Designing a minibinder for an AraC/XylS-type helix-turn-helix domain

How does a small protein grip a surface that is part charge and part grease? This site, on an HTH araC/xylS-type domain-containing protein from Bacteroidota, sets acidic side chains beside hydrophobic ones and polar loops. A binder must cover the nonpolar atoms without leaving buried charges short of partners. All structures and outcomes here are computed rather than measured, so the predicted effects on binding may be mistaken.

The target sequence: MTNVIEETILPTILVSDIDNAKREGIYRMSDVQLMQKVYDYILDNLDKPLPTLKELSRIFGTNEYKLKYGFKYLFKTSIYQFYNIKRLKKAHLLIQQTTIQLKEIALMFGFTTYPNFSKAFKKLFGYSPNDIKRKL

The starting binder, 70 residues long: NLTEKEVRRTYRMLSRWAQAKFQHAMANAGSFSPEEFEREMDRLRRFAVPLPRRREEALAEARRAARAAQ

A model of the two together, with the target as the first chain:
């Protein structure tokens, strides 16, 4: 019998984290697996609006309490913060690795205006999108 | 260094983006340029270098989707 855990961003869920999840109301392995599915869903859909907690709970067959607190407990950040940080990091990657126009990258990640994108980007990285040296 | 999973996600996202650009161009009376489409697909190729077979599969899927929109 093999106990090999498939490699994910969370291949290192500590035993103490699982025990604390049980104490905080996440007590089944199915709850942990559910939160991992939510995690992957967000990463697979960074170019789309983040569904609300109600919508996510309906999609994944759970309630908002488990989703909100279970995700935060396992991943140490809220679903919205995770989504926002990850879409900005993905935008950073695309700026470095492609020649896609900066306004188009901003639109790809759901920023309705370029100034809002630039402000959020600078808040996270400490410099504007224009400061990245692009590979041409 | 990106994991294989992150590369796959990025390819799928860029494929959706390329497909959306193509569909938008077709909806606006053929303002889409085949040369522009291939340029964006070439960017997808450069993004995947030096990542071998998974890149070609993602690009093939994106091209198939773009043709189906015609």
């Amino acid at each position: 019998m093999t106990n090999v855990i498939e490699e994910t961003i969370l291949p290192t869920i500590l035993v103490s984290d699982i025990d604390n999840a049980k104490r905080e109301g996440i007590y089944r392995m199915s709850d942990v697996q559910l939160m991992q599915k939510v995690y992957d869903y967000i990463l697979d859909n960074l170019d789309k609006p983040l569904p609300t907690l109600k919508e996510l709970s309906r999609i994944f067959g759970t309630n908002e309490y488990k989703l909100k607190y279970g995700f935060k407990y396992l991943f140490k950040t809220s679903i919205y913060q995770f989504y926002n940080i990850k879409r900005l990091k993905k935008a950073h990657l695309l700026i470095q690795q492609t020649t896609i126009q900066l306004k188009e990258i901003a639109l790809m990640f759901g920023f309705t205006t370029y100034p809002n994108f630039s402000k959020a980007f600078k808040k996270l990285f400490g410099y504007s999108p224009n400061d990245i040296k692009r590979k041409l | 260094n990106l994991t294989e999973k992150e590369v796959r996600r990025t390819y799928r996202m860029l494929s959706r983006w390329a497909q959306a650009k193509f569909q938008h161009a077709m909806a606006n009376a053929g303002s889409f340029s085949p040369e522009e489409f291939e340029r964006e697909m070439d960017r997808l190729r450069r993004f995947a270098v030096p990542l071998p077979r998974r890149r070609e599969e993602a690009l093939a899927e994106a091209r198939r989707a773009a043709r189906a929109a015609q």

At the outset, the binder's first helix offers basic side chains to target D40, D44, D47 and E104, and hydrophobic ones to target L94, I100, M108 and F109. Its second helix touches target Q97 and T99. Each variant is made from the running best, initially this design, and compared with it.

Q: Binder L14, in the first helix, rests against target L94. Judge the L14->F variant: does predicted binding drop?

A: Yes, it drops. No reliable bound arrangement emerges. Phenylalanine is also hydrophobic, but its rigid ring may fit poorly where leucine sits.

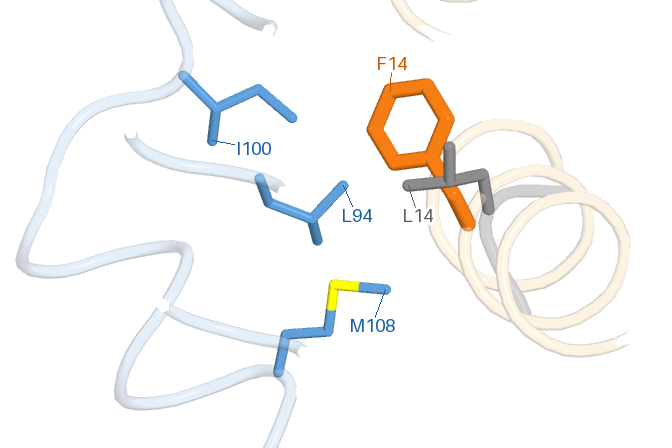
L14->F near target L94, I100 and M108, with the old side chain gray, the new one orange and target residues blue. Each close-up shows one of several predicted models, with close polar atoms joined by dashes; the discussion ignores those that don't recur across predictions.

Q: In the same helix, R12 forms a salt bridge with target D44. R16 pairs with target D47, hydrogen bonds to the D44 backbone and lies against the like-charged K48. Where does the R12->K, R16->F variant land relative to the running best?

A: Below it in predicted binding, with its placement uncertain. Lysine keeps a positive charge, whereas phenylalanine can make neither of R16's polar bonds. That is a plausible cost, though either substitution could be responsible.

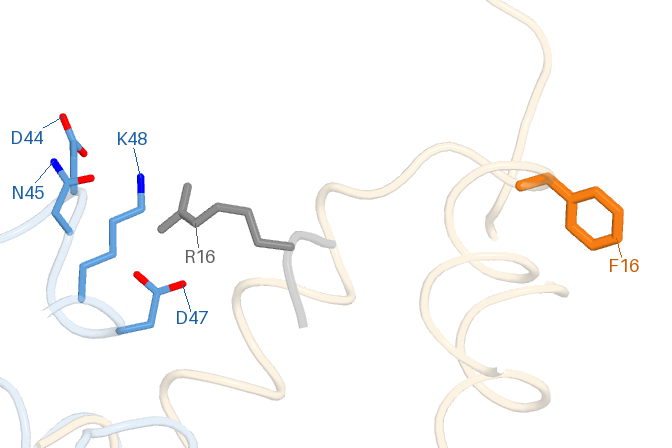
R16->F laid onto the earlier design's pose, near target D44, D47 and K48.

Q: Binder L2, in the opening loop, touches target L93, while R16 bonds to target D44 and D47. What's the likely effect of L2->E with R16->M?

A: A predicted loss in binding, and the complex is poorly defined. Methionine has much of arginine's reach without its charge, and glutamate is a poor partner for leucine. Both could hurt.

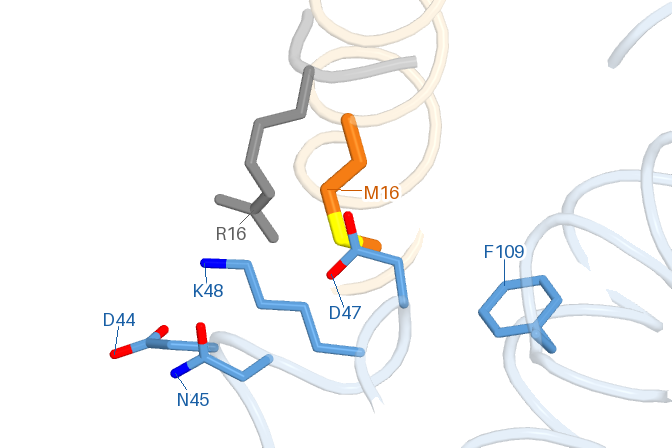
R16->M laid onto the earlier design's pose, near target D44, D47 and K48.

Q: R9, in the first helix, bridges target D40 and D44 and leans on L43. F47, in the second, lies against target Q97. Does R9->V with F47->H render the binder less effective?

A: Yes, it is predicted to be less effective, with no dependable pose. Valine cannot form salt bridges and histidine makes the ring more polar, but their effects cannot be separated.

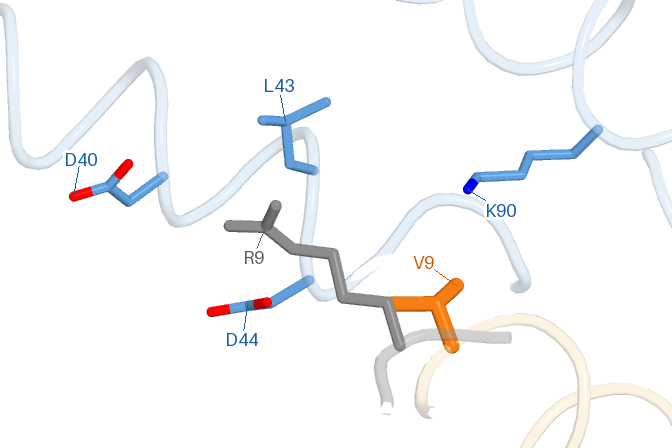
R9->V near target D40, L43, D44 and K90.

Q: Binder K5, early in the first helix, pairs with target D40, and L14 touches target L94. Judge the K5->R, L14->K variant: is binding expected to drop?

A: Yes, it drops, and the binder finds no settled position. Arginine preserves the charge at 5, so suspicion falls more naturally on placing lysine beside a target leucine.

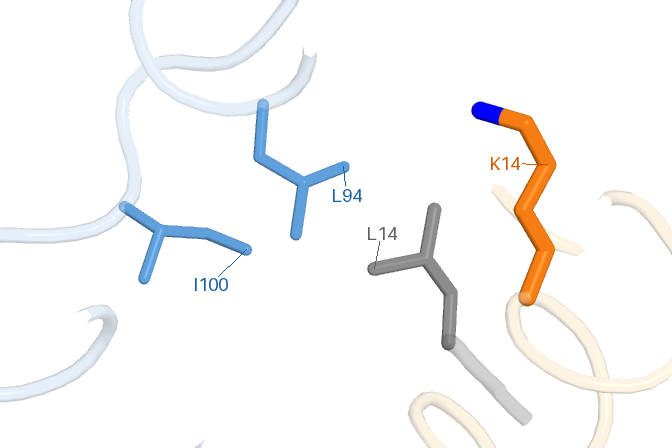
L14->K laid onto the earlier design's pose, near target L94 and I100.

Q: E6, in the first helix, only grazes target K90, while L14 contacts target L94. Where does the E6->W, L14->T variant land?

A: Below the running best in predicted binding, without a trustworthy pose. Threonine may be too short and polar to replace leucine, though swapping an acid for bulky tryptophan could also matter.

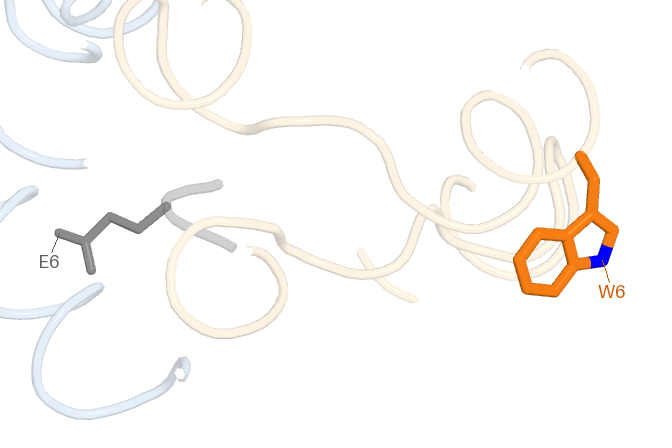
E6->W laid onto the earlier design's pose, with no target residue close enough to draw.

Q: R9 pairs with target D40 and D44. One turn along, M13 nestles among target D47, K90, L94, M108 and F109. What's the likely effect of R9->M with M13->N?

A: Binding is predicted to weaken, with the docking left unresolved. The variant removes a charge facing acids and puts an amide into a largely hydrophobic patch. Either mismatch might suffice.

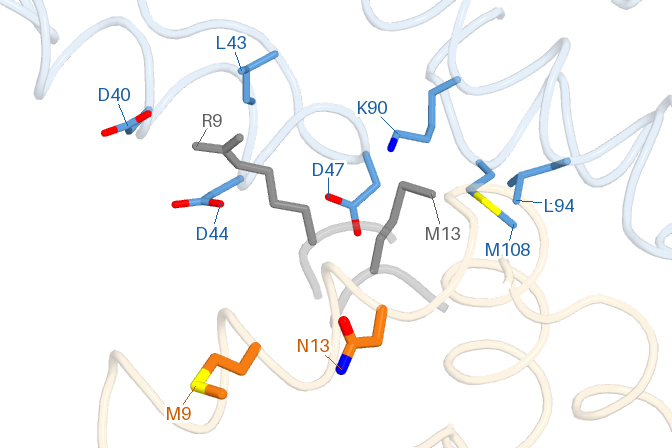
R9->M and M13->N laid onto the earlier design's pose, near target D40, D44, L94 and M108.

Q: Binder E6 makes only glancing contact with target K90. Does E6->Q alone make the binder less effective?

A: Yes, less effective by prediction, and no convincing complex forms. So faint a contact hardly explains this. The negative charge may help through longer-range attraction or by steadying its own arginine-rich helix.

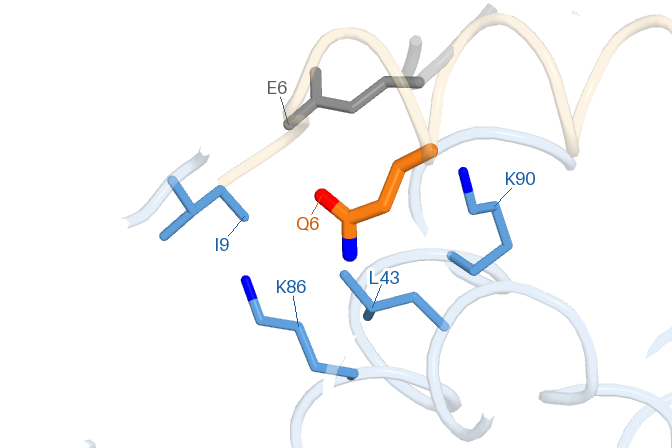
E6->Q laid onto the earlier design's pose, near target L43, K86 and K90.

Q: W17, in the first helix, covers target I100 and M108, and F47 touches target Q97. Judge the W17->F, F47->M variant: does modelled binding fall?

A: Yes, it falls, and the pose is in doubt. Both replacements remain hydrophobic, which suggests that size or shape matters at one or both positions.

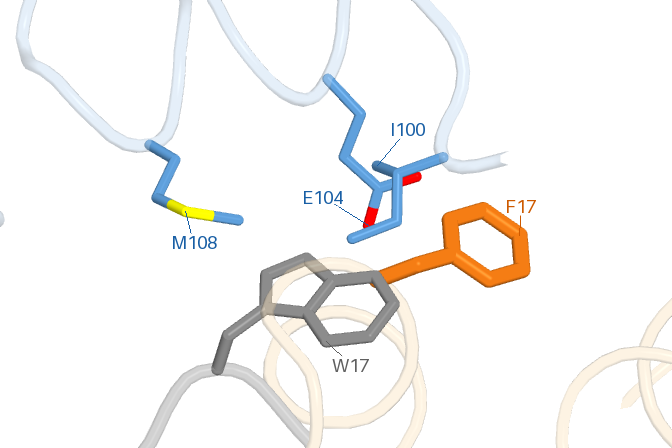
W17->F laid onto the earlier design's pose, near target I100, E104 and M108.

Q: M13 lies among target D47, K90, L94, M108 and F109, while R54, in the second helix, has no lasting target contact. Where does the M13->I, R54->W variant land?

A: Above the running best in predicted binding, so both substitutions carry forward. I13 keeps target D47, M108 and F109 but leaves K90 and L94, and W54 just brushes target Q97. The binder shifts, moving its F47 from target Q97 to I100. That more hydrophobic pairing may help, but neither substitution can claim the gain alone.

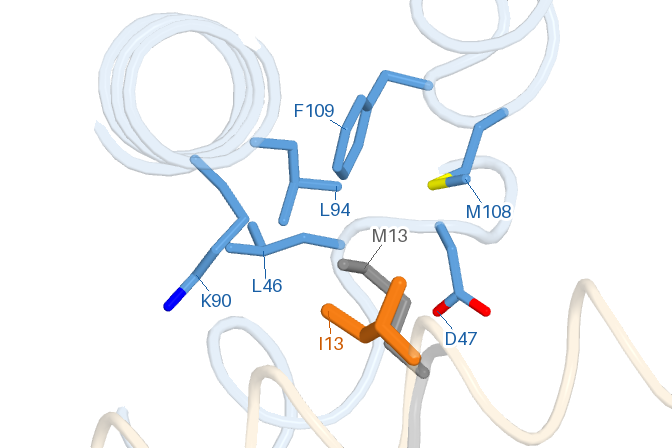
M13->I near target D47, K90, L94, M108 and F109.

Q: Binder I13 now sits against target D47, M108 and F109. What's the likely effect of I13->V?

A: A loss in computed binding. Valine touches the same residues, but the pose shifts. Being one carbon smaller, it probably fills the space less well.

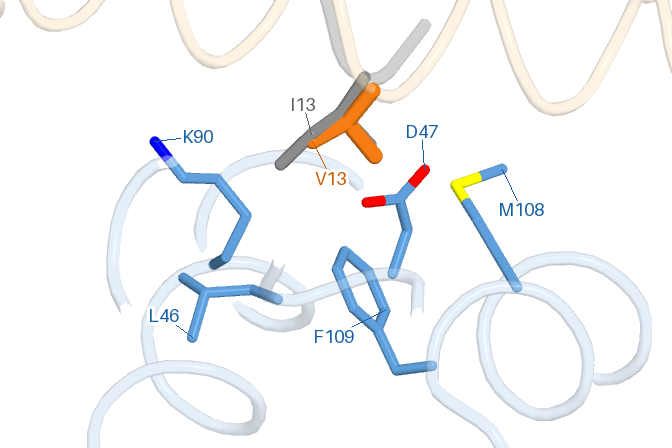
I13->V near target D47, M108 and F109.

Q: P50, in the second helix, has no steady hold on the target. Does P50->E render the binder less effective?

A: No, it is predicted to be far more effective, and becomes the running best. E50 lies against target T99 and hydrogen bonds to both its side chain and its backbone. A carboxylate suits these loop donors, and removing proline may also make the helix more regular.

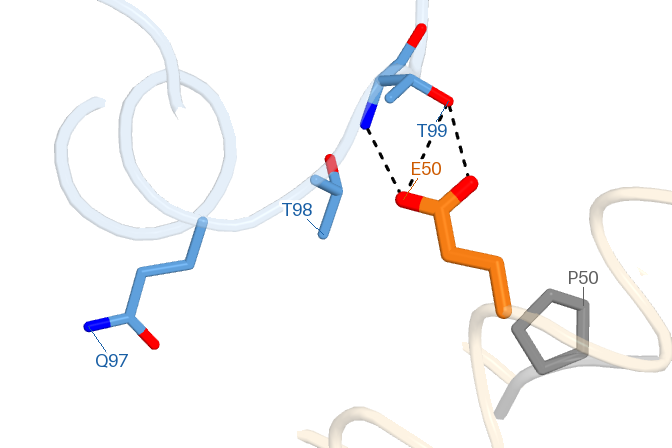
P50->E near target Q97, T98 and T99.

Q: Next door, binder L51 scarcely reaches target T98. Judge the L51->F variant: does predicted binding drop?

A: Yes, steeply, and no reliable pose remains. The slight original contact does not explain this. Perhaps the ring is hard to accommodate while E50 holds the target loop.

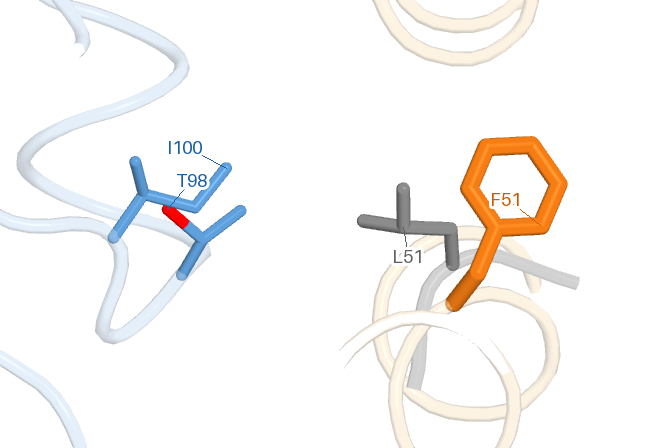
L51->F near target T98 and I100.

Q: E38, in the second helix, makes no persistent target contact. Where does the E38->Q variant land?

A: Far below the running best in predicted binding. Q38 makes no steady contact either, yet the interface rearranges. Binder T10, Y11 and L14 gain contacts with target L94, Q97 and I100, respectively. Meanwhile E50 loses its packing and backbone bond with target T99, and W54 loses a hydrogen bond it had acquired with target Q97. Those losses may outweigh the gains, though how the substitution causes them is unclear.

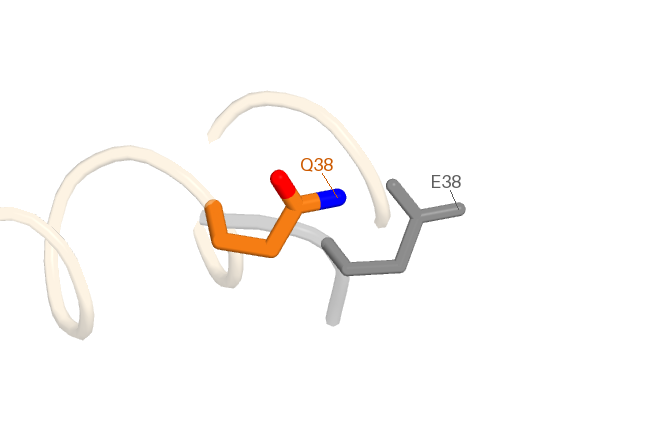
E38->Q, with no target residue close enough to draw.

Q: Neither F22, in the first helix, nor R46, in the second, touches the target consistently. What's the likely effect of F22->Y with R46->G?

A: A predicted gain in binding, and this variant becomes the running best. Neither new residue engages the target, so contacts offer no explanation. An indirect effect on how the helices sit is possible.

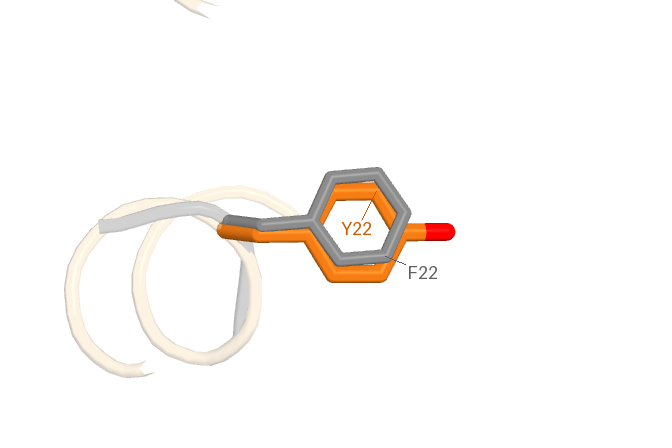
F22->Y, with no target residue close enough to draw.

Q: E50 lies along target T98 and T99 and hydrogen bonds to T99, while L51 skims T98. Does E50->D with L51->F make the binder less effective?

A: No; it is predicted to be about equally effective, and the running best stays. D50 loses hold of the target, and binder R9 no longer packs against target D44, but F51 settles onto target T98 and I100. New packing may offset the lost bonds. Since L51->F fared badly before, its effect seems to depend on the surrounding residues.

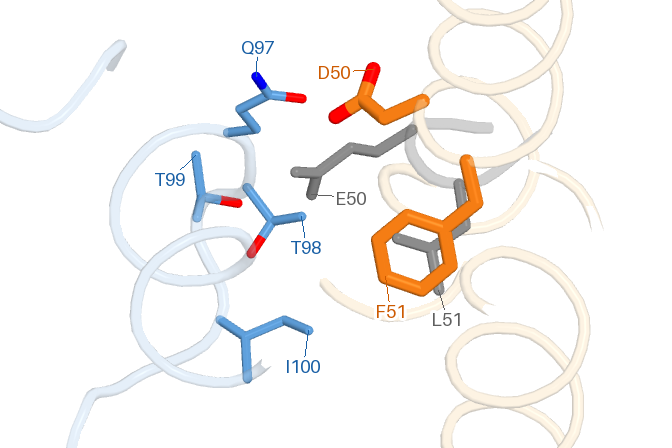
E50->D and L51->F near target Q97, T98, T99 and I100.

Q: R16 still bonds to target D44 and D47, and F47 rests on target I100. Judge the R16->Y, F47->Q variant: is binding expected to drop?

A: Yes, sharply, with no credible placement. Tyrosine cannot replace the salt bridge, and glutamine offers isoleucine less nonpolar surface. The loss may come from either or both.

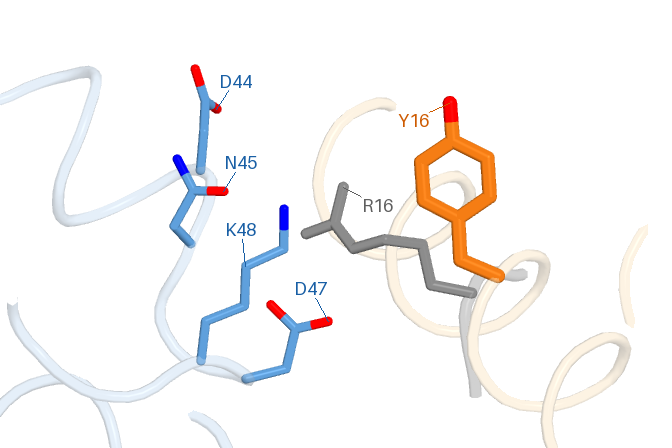
R16->Y laid onto the earlier design's pose, near target D44, D47 and K48.

Q: E6 lightly touches target K90, and E50 grips target T99. Where does the E6->Q, E50->D variant land?

A: Far below the running best in predicted binding. Q6 still grazes K90, but D50 again loses contact, probably because aspartate is too short, and there is no F51 to compensate. Binder T10 also stops packing on target K90, and binder R43 loses a salt bridge to target E104. E6->Q was unfavorable alone earlier, so it may share the cost.

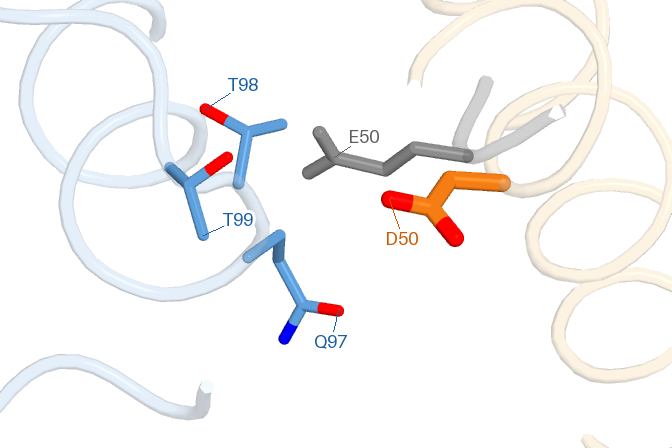
E50->D near target Q97, T98 and T99.

The best design overall carries M13->I, F22->Y, R46->G, P50->E and R54->W. It is predicted to bind far better than the start, with a confidently modelled interface.

Its sequence: NLTEKEVRRTYRILSRWAQAKYQHAMANAGSFSPEEFEREMDRLRGFAVELPRWREEALAEARRAARAAQ

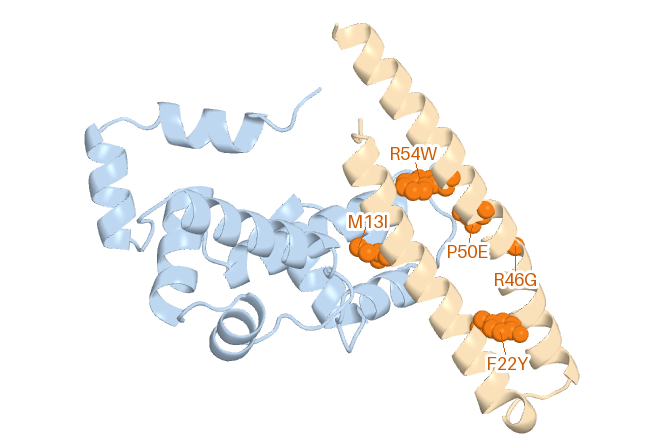
The whole final complex, with the target pale blue, the binder pale orange and side chains that differ from the start as orange spheres.

What, then, does this target want? The predictions favor positive binder side chains facing its acids: K5, R9, R12 and R16 along target D40, D44 and D47, with K21 and R43 at target E104. They favor well-fitted hydrophobic ones nearby: I13 on target M108 and F109, L14 on target L94, W17 on target I100 and M108, and F47 on target I100. At the target's loop, they favor E50, long enough to bond with T99, and W54 against Q97. Many of these positions changed only in pairs or not at all, so their individual worth is uncertain.

The predictions argue against removing the charge at binder 9 or 16, shrinking I13, putting a ring or polar group at 14, and shortening E50 or enlarging L51 without the other change. They also favor keeping binder E6 and E38 acidic, even though these make little or no contact with the target.